Learning to design a minibinder for a phage tail assembly chaperone

The target is a phage tail assembly chaperone from Apilactobacillus.

Target sequence: MTEEENQNVTVNDFLAQNVKQPETKEVKFDRFNSPFKIKAINTKELNQLQKDCSTTKRDRRTGQVMKNTDQEMLNNKMVQKALLVPDLTNEELQNSYGTIGDPMGTLNSMLLAGEYADLVQEIQEVSGFESADEMVDDVKK

Starting binder sequence: SEREEIYAPFRLRLFGYQLQLAAEYSGRLAAARAMGDTEEGRRAYAEVKRAFHLEFLPEYERARAEFEEALRELERRQ

In silico complex, binder last:
Amino acid sequence: MTEEENQNVTVNDFLAQNVKQPETKEVKFDRFNSPFKIKAINTKELNQLQKDCSTTKRDRRTGQVMKNTDQEMLNNKMVQKALLVPDLTNEELQNSYGTIGDPMGTLNSMLLAGEYADLVQEIQEVSGFESADEMVDDVKK
Amino acid sequence: SEREEIYAPFRLRLFGYQLQLAAEYSGRLAAARAMGDTEEGRRAYAEVKRAFHLEFLPEYERARAEFEEALRELERRQ
Repeated sequence: MTEEENQNVTVNDFLAQNVKQPETKEVKFDRFNSPFKIKAINTKELNQLQKDCSTTKRDRRTGQVMKNTDQEMLNNKMVQKALLVPDLTNEELQNSYGTIGDPMGTLNSMLLAGEYADLVQEIQEVSGFESADEMVDDVKK
Repeated sequence: SEREEIYAPFRLRLFGYQLQLAAEYSGRLAAARAMGDTEEGRRAYAEVKRAFHLEFLPEYERARAEFEEALRELERRQ
């Protein structure tokens, strides 16, 4: 195989049209007749959500730039981005929970605390996150 | 169950920590390493590690300790 042919094959395998689409997953909760449906969050989506949920401050003592992230806001936006079914912007759905204009308020009224926690875990798994302990160990290295 | 009532809130906290780790620490360390052995790279690396050890890790370990104590308390009642 020539050097040029090897490089072209490698690049082609990474072209957007030749890469498998991120998976979706159904999540079934016993209280609901239909499964929820979620998608993976990619790095671009994560970076944009992080940017939206962060403030940048300069530390007056050291002059260093510091970034503070609102974790609760980020979690909520991640769930909204990943959730495909049900459509939390559907007016009839929102009205049935008394949460017009509030997609996350609709979901929070809809799900039990344990169901919400399970949904979040499924989003982590489909998106390929390592466990928190593994990630902590990686940064410690 | 009482066990689930302990796990569910902690699982949500873990999700927040994982997102923060991915976006603010792991990615920045990889970027700093990609700069190689340069003054900018060494400074960036040291700053991310400093923030991790001074800010993130104590909070993470505190949260884990709270969770572990809640579980021990439950087991003592059984």

All structures and effects on binding here are computed predictions, presumably reasonable guesses but not measurements.

Is predicted binding gained or reduced with E47H?

Result: Neither; it is about unchanged. Glu47, on the binder's second helix, only grazes the target's Gln64, and histidine finds no lasting contact, so little seems to be at stake here. The starting design remains the parent, the best design so far, from which each mutant is made and against which it is judged.

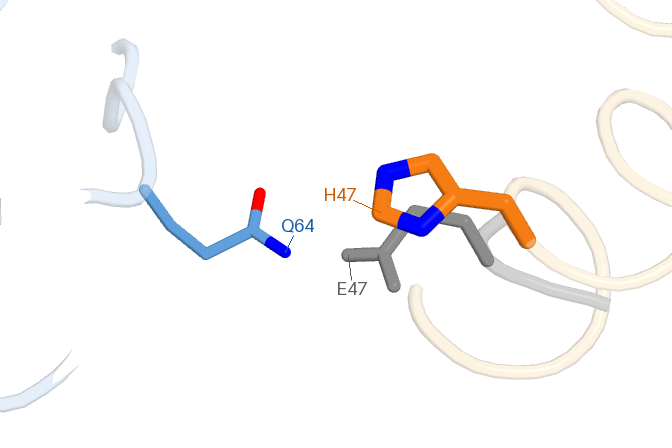
E47H near the target's Gln64, with the old side chain in gray, the new one in orange and target residues in blue. In every panel, a dashed line is a polar contact in that particular model; the text goes by what most predictions agree on, which may be fewer bonds.

What is your verdict on L12K+F15E: a help, a hindrance, or neither for predicted binding?

Result: A hindrance. In the parent's first helix, Leu12 rests against the target's Tyr116, Ala117 and Val120, and Phe15 against its Asn75, Met78, Val120 and Gln124. The mutant cannot be placed reliably on the target and is dropped. Burying charges on this largely nonpolar surface is probably costly, though the pair does not show each substitution's share.

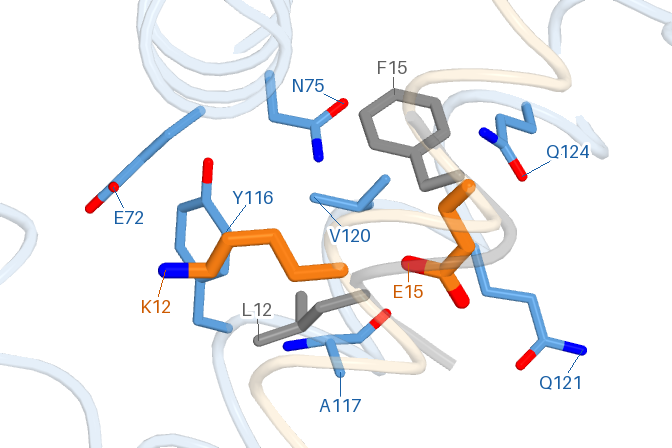
L12K+F15E, with target residues including Asn75, Tyr116, Val120 and Gln124.

Does R50E give the target a stronger predicted partner than the parent?

Result: No, an equivalent one. Arg50, on the binder's second helix, brushes the target's Gln64, while glutamate has no steady partner. The binder's Arg11 also loses its packing against the target's Ala117. Charge reversal seems tolerated at this fringe position, and the parent stays.

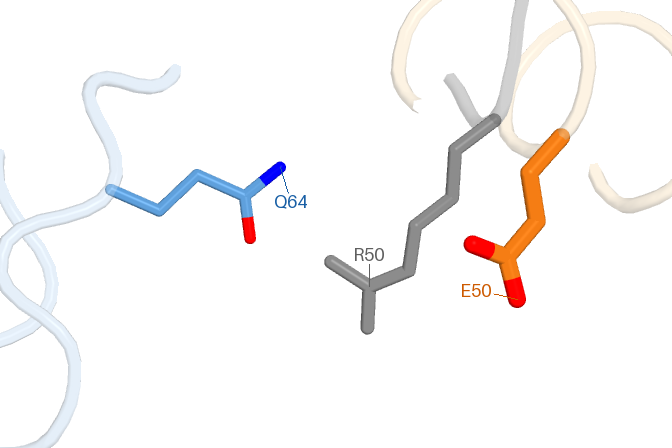
R50E beside the target's Gln64.

Is modelled binding gained or reduced with E24Q?

Result: Neither; it stays about level. On the binder's first helix, Glu24 hydrogen-bonds to the target's Thr69, whereas neutral glutamine leans on the target's Gln50. The binder's Ala23 and Lys49 gain packing, and its Arg11 loses a hydrogen bond to the target's Gln121. These exchanges may cancel out, and the substitution is not kept.

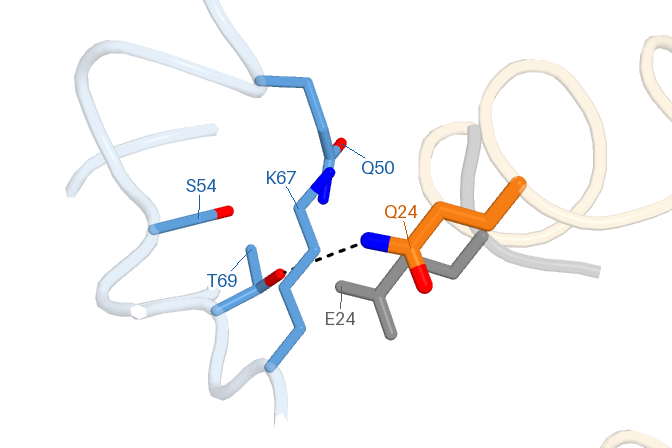
E24Q among the target's Gln50, Ser54, Lys67 and Thr69.

Would you expect L12E to be a help, a hindrance, or neither?

Result: A hindrance to predicted binding, so the parent stays. With the binder's Leu12 no longer covering the target's Tyr116, Ala117 and Val120, no dependable bound arrangement emerges. This time position 12 is changed alone, which suggests that it is a hydrophobic anchor. A carboxylate buried there would give up its surrounding water for little in return.

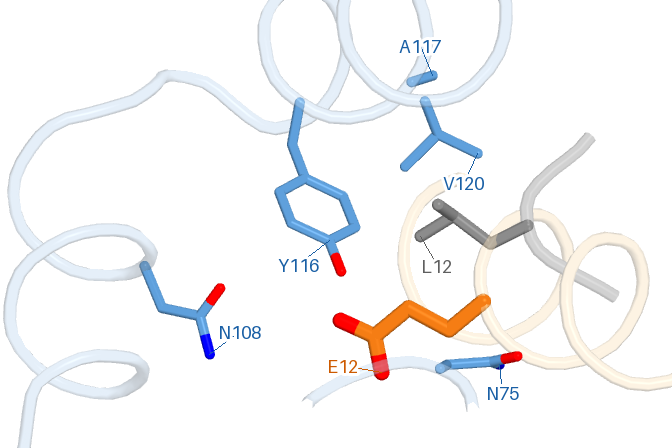
L12E with the target's Asn75, Asn108, Tyr116, Ala117 and Val120.

Is the L29H mutant predicted to be a stronger partner than the parent?

Result: No, a comparable one, and it is set aside. Histidine lies against the target's Val139 just as Leu29 of the binder's first helix does, so this contact apparently accepts a more polar side chain. Elsewhere, the binder's Phe15 trades the target's Asn75 and Met78 for Gln121, among other small rearrangements.

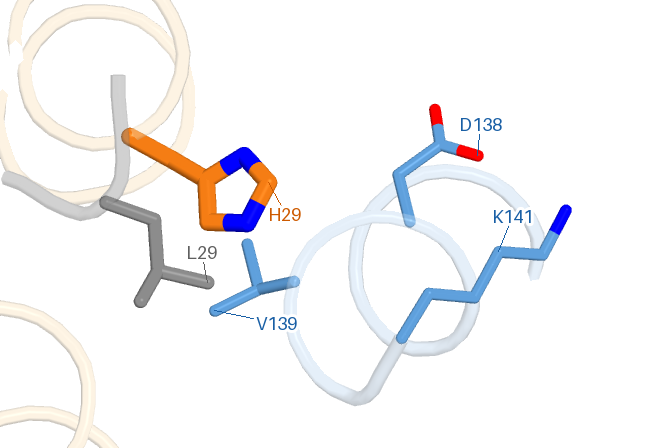
L29H near the target's Asp138, Val139 and Lys141.

Is computed binding gained or reduced with R64W?

Result: Neither; it is much the same. Arg64, on the binder's second helix, forms a salt bridge with the target's Asp133, which tryptophan hardly reaches. The binder's Ala23 and Glu24 meanwhile gain packing against the target's Leu46 and Gln50. Either the bridge is worth little or those contacts offset its loss. The parent is retained.

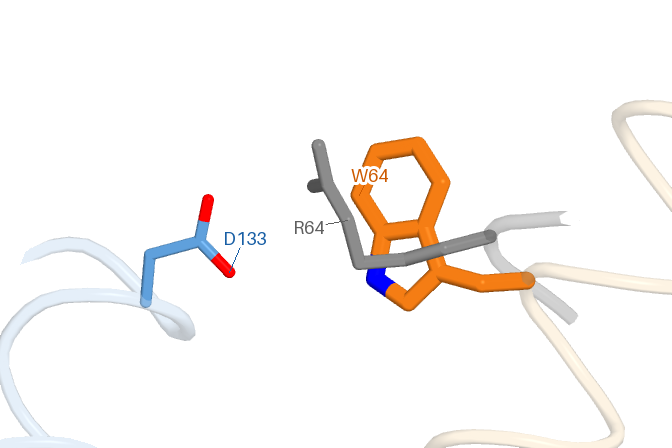
R64W beside the target's Asp133.

How would you judge E47Q: a help, a hindrance, or neither for predicted binding?

Result: Neither, really. Like histidine before it, glutamine gives up the faint contact between the binder's Glu47 and the target's Gln64. Both mutants suggest that the negative charge here is dispensable, and neither is carried forward.

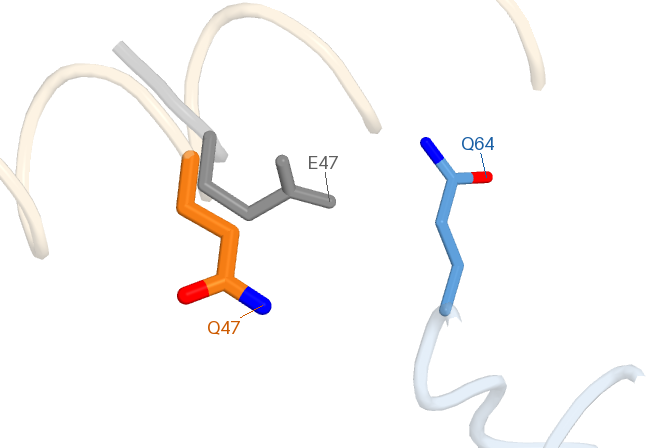
E47Q near the target's Gln64.

Does F15P make a stronger predicted partner than the parent?

Result: No, a weaker one, and it is discarded. The binder loses the ring that lies against the target's Asn75, Met78, Val120 and Gln124, and its placement becomes uncertain. Proline also lacks the backbone hydrogen that a helix needs for its internal bonds, so lost packing and a distorted first helix may both contribute.

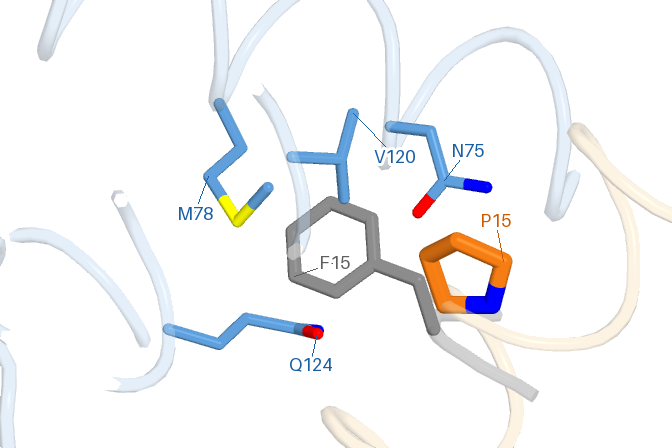
F15P with the target's Asn75, Met78, Val120 and Gln124.

Is predicted binding gained or reduced with L12P+Q18F?

Result: Reduced, and the parent stays. Gln18, on the binder's first helix, hydrogen-bonds to the target's Gln124 and the backbone of its Glu130, which a phenylalanine side chain cannot do. Proline removes the binder's Leu12 anchor and may bend the helix. Either substitution could explain why the mutant has no trustworthy position on the target.

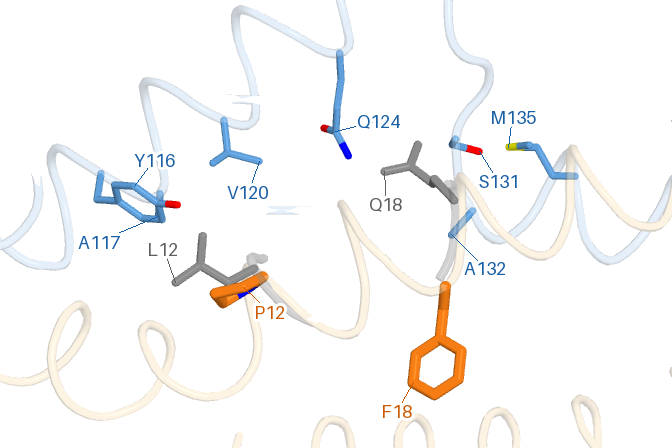
L12P+Q18F laid onto the parent's pose, with target residues including Tyr116, Val120, Gln124 and Met135.

Is L12P+K49V a help, a hindrance, or neither for modelled binding?

Result: A hindrance, again with no reliable placement, and the pair is dropped. Lys49, on the binder's second helix, hydrogen-bonds to the target's backbone at Val139, Lys140 and Lys141, a role valine cannot fill. L12P is the common suspect in this mutant and the previous one, but neither isolates it.

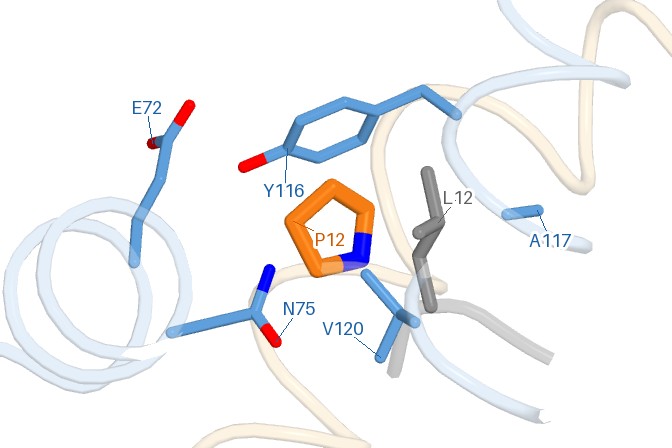
L12P with the target's Glu72, Asn75, Tyr116, Ala117 and Val120.

Does Y17A+S26L offer the target a stronger predicted partner?

Result: No, an equivalent one. In the binder's first helix, position 17 only skims the target's Gln71, whether it is tyrosine or alanine. Ser26 scarcely meets the target, while leucine there reaches the target's Met135, Asp138 and Val139. The added packing brings no net benefit, for reasons the contacts do not reveal, and the parent stands.

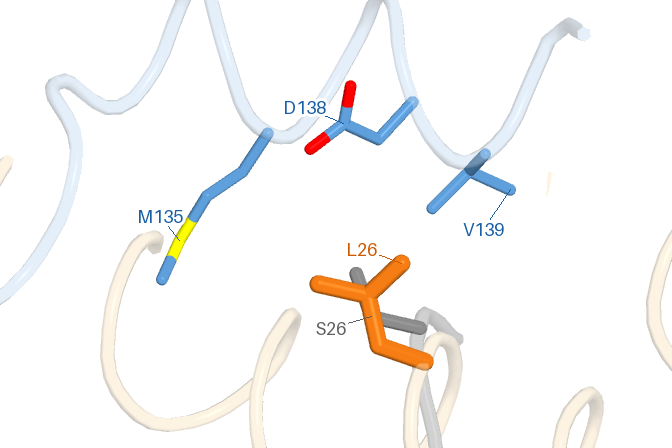
S26L near the target's Met135, Asp138 and Val139.

Is modelled binding gained or reduced with F15L?

Result: Gained, by a large margin, and this mutant becomes the parent. The binder's Leu15 keeps the contact with the target's Val120, leaves Asn75 and Met78, settles against Gln121 and makes a hydrogen bond from its backbone to Gln124. The binder's Glu5 now bonds to the target's backbone at Ala113 and Gly114, and its Tyr17 meets the target's Gln71, although its Tyr25 parts from the target's Val139. Leucine is hydrophobic and helix-friendly but smaller than phenylalanine, which plausibly lets the whole first helix seat better.

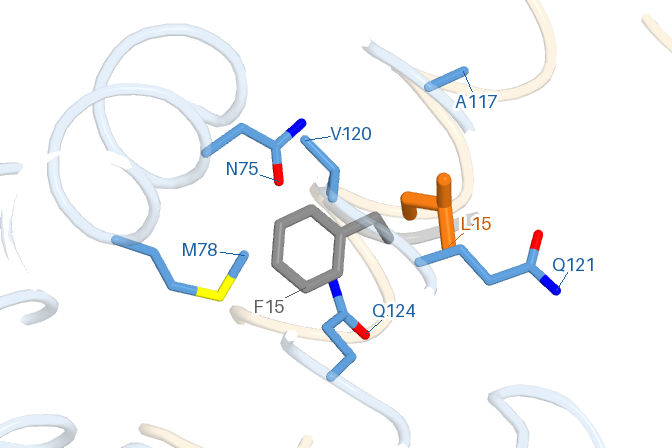
F15L among the target's Asn75, Met78, Ala117, Val120, Gln121 and Gln124.

What is your verdict on E55Q+F56K: a help, a hindrance, or neither?

Result: A hindrance to predicted binding, so the F15L parent stays. On the binder's second helix, position 55 loses its light touch on the target's Val65 and Lys67, while position 56 remains only marginally in contact. Yet the binder shifts, gaining a salt bridge from its Lys49 to the target's Glu130 but losing the hydrogen bonds from its Glu5. The harm may therefore be indirect, arising from how the helices sit.

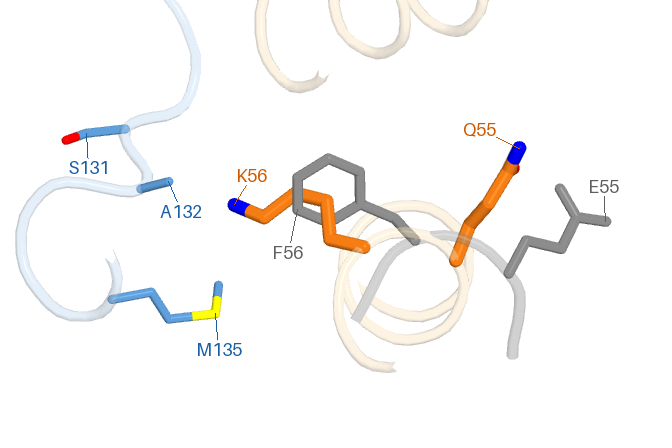
E55Q+F56K, with the parent laid onto the mutant's pose, near the target's Ser131, Ala132 and Met135.

Is L15T+Q18R predicted to give a stronger partner than the parent?

Result: No, a weaker one, and it is not kept. The binder's Thr15 still touches the target's Val120 and adds a hydrogen bond to Asn75, but lacks leucine's contact with Gln121. The binder's Arg18 keeps a bond to the target's Gln124 and bonds to the backbone at Phe129 and Glu130 instead of Ala132. Perhaps these bonds fail to repay the cost of burying more polar groups, though neither substitution can be blamed alone.

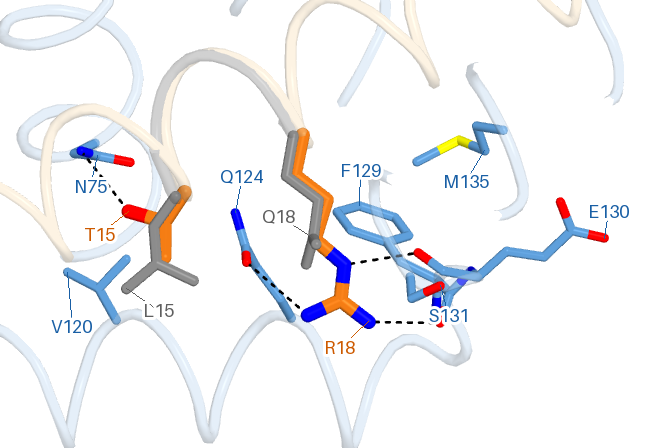
L15T+Q18R, with target residues including Asn75, Val120, Gln124, Phe129 and Glu130.

Is computed binding gained or reduced with L54R?

Result: Neither; it is essentially unchanged. This position on the binder's second helix has no steady contact with the target as leucine or arginine, which probably explains why a charge is tolerated. The first helix loses some packing against the target's Met135 and Val136 without evident cost. The parent is retained.

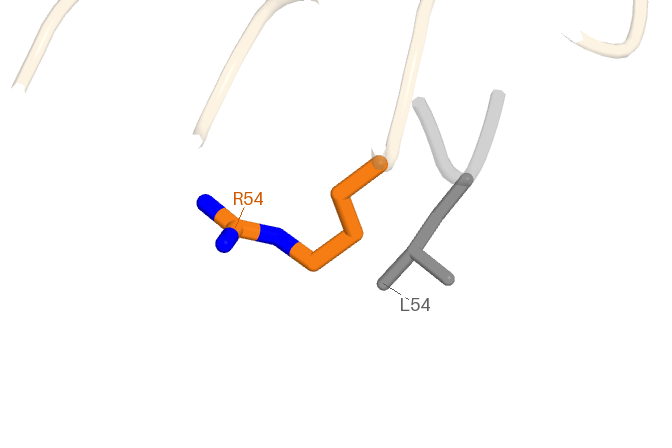
L54R, with no target residue close enough to be drawn.

Would you call H53Y+R77Q a help, a hindrance, or neither for predicted binding?

Result: A help, and both substitutions join F15L in the new parent. Both lie on the binder's second helix. Tyrosine at 53 only grazes the target's Lys140, as histidine does, and position 77 has no lasting contact before or after. The binder's Gln18 and Glu24 even lose some packing, so the contacts do not explain the gain.

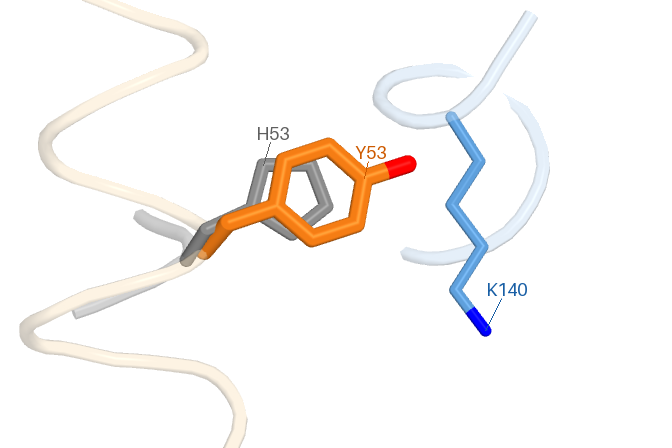
H53Y beside the target's Lys140.

Does Y17F+A23G give the target a stronger predicted partner than the parent?

Result: Yes, a stronger partner, and both substitutions are kept. In the binder's first helix, Phe17 rests on the target's Gln71 as tyrosine does, so that contact needs no hydroxyl. Gly23 lacks the methyl group that alanine sets against the target's Leu46 and Gln50. The binder shifts: its Tyr7 and Leu14 reach the target's Lys140 and Val136, and its Gln20 backbone bonds to the target's Gln50, while its Gln18 loses packing against the target's Ala132. Glycine may make room for this move, but the credit belongs to the pair.

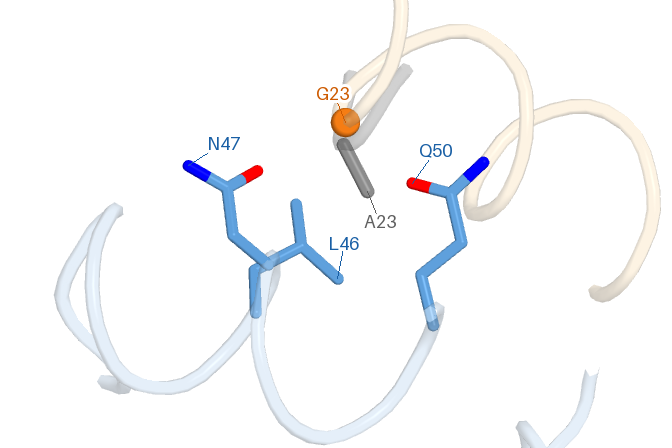
A23G with the target's Leu46, Asn47 and Gln50.

The best design overall carries F15L+Y17F+A23G+H53Y+R77Q. Its interface is confidently modelled, and it is predicted to bind far better than the starting design.

Final binder sequence: SEREEIYAPFRLRLLGFQLQLAGEYSGRLAAARAMGDTEEGRRAYAEVKRAFYLEFLPEYERARAEFEEALRELERQQ

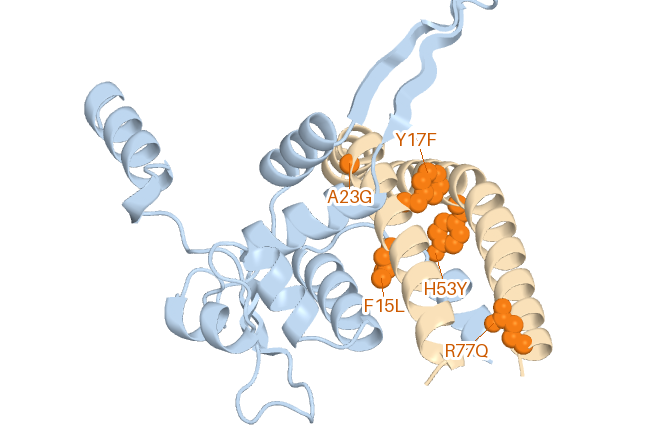
The whole final complex, with the target in pale blue, the binder in pale orange and side chains that differ from the start as orange spheres.

For this target, the predictions favor an unbroken first helix with a leucine-rich face. The binder's Leu12 and Leu15 cover the target's Ala117 and Val120, while its Leu19 meets the target's Leu46, Leu74, Met78 and Phe129. Leucine in place of phenylalanine at 15 is the only gain traced to a single substitution. Polar side chains border this core: the binder's Arg11 pairs with the target's Asp118, and its Gln18 and Gln20 hydrogen-bond to the target's Gln124 and Gln71, respectively.

The predictions also favor the binder's Phe17 with Gly23, and Tyr53 with Gln77, each as a pair. In the final arrangement, the second helix lays aromatic Tyr53, Phe56 and Tyr60 against the target's Met135. Tyr53 now also hydrogen-bonds to the target's Glu134 and Ser131 backbone, and the binder's Lys49 forms a salt bridge with the target's Glu130.

The single substitutions tried at binder positions 24, 29, 47, 50, 54 and 64 make little predicted difference. What the predictions disfavor is charge or proline at 12 and 15, most directly shown by L12E and F15P, along with the pairs L15T+Q18R and E55Q+F56K.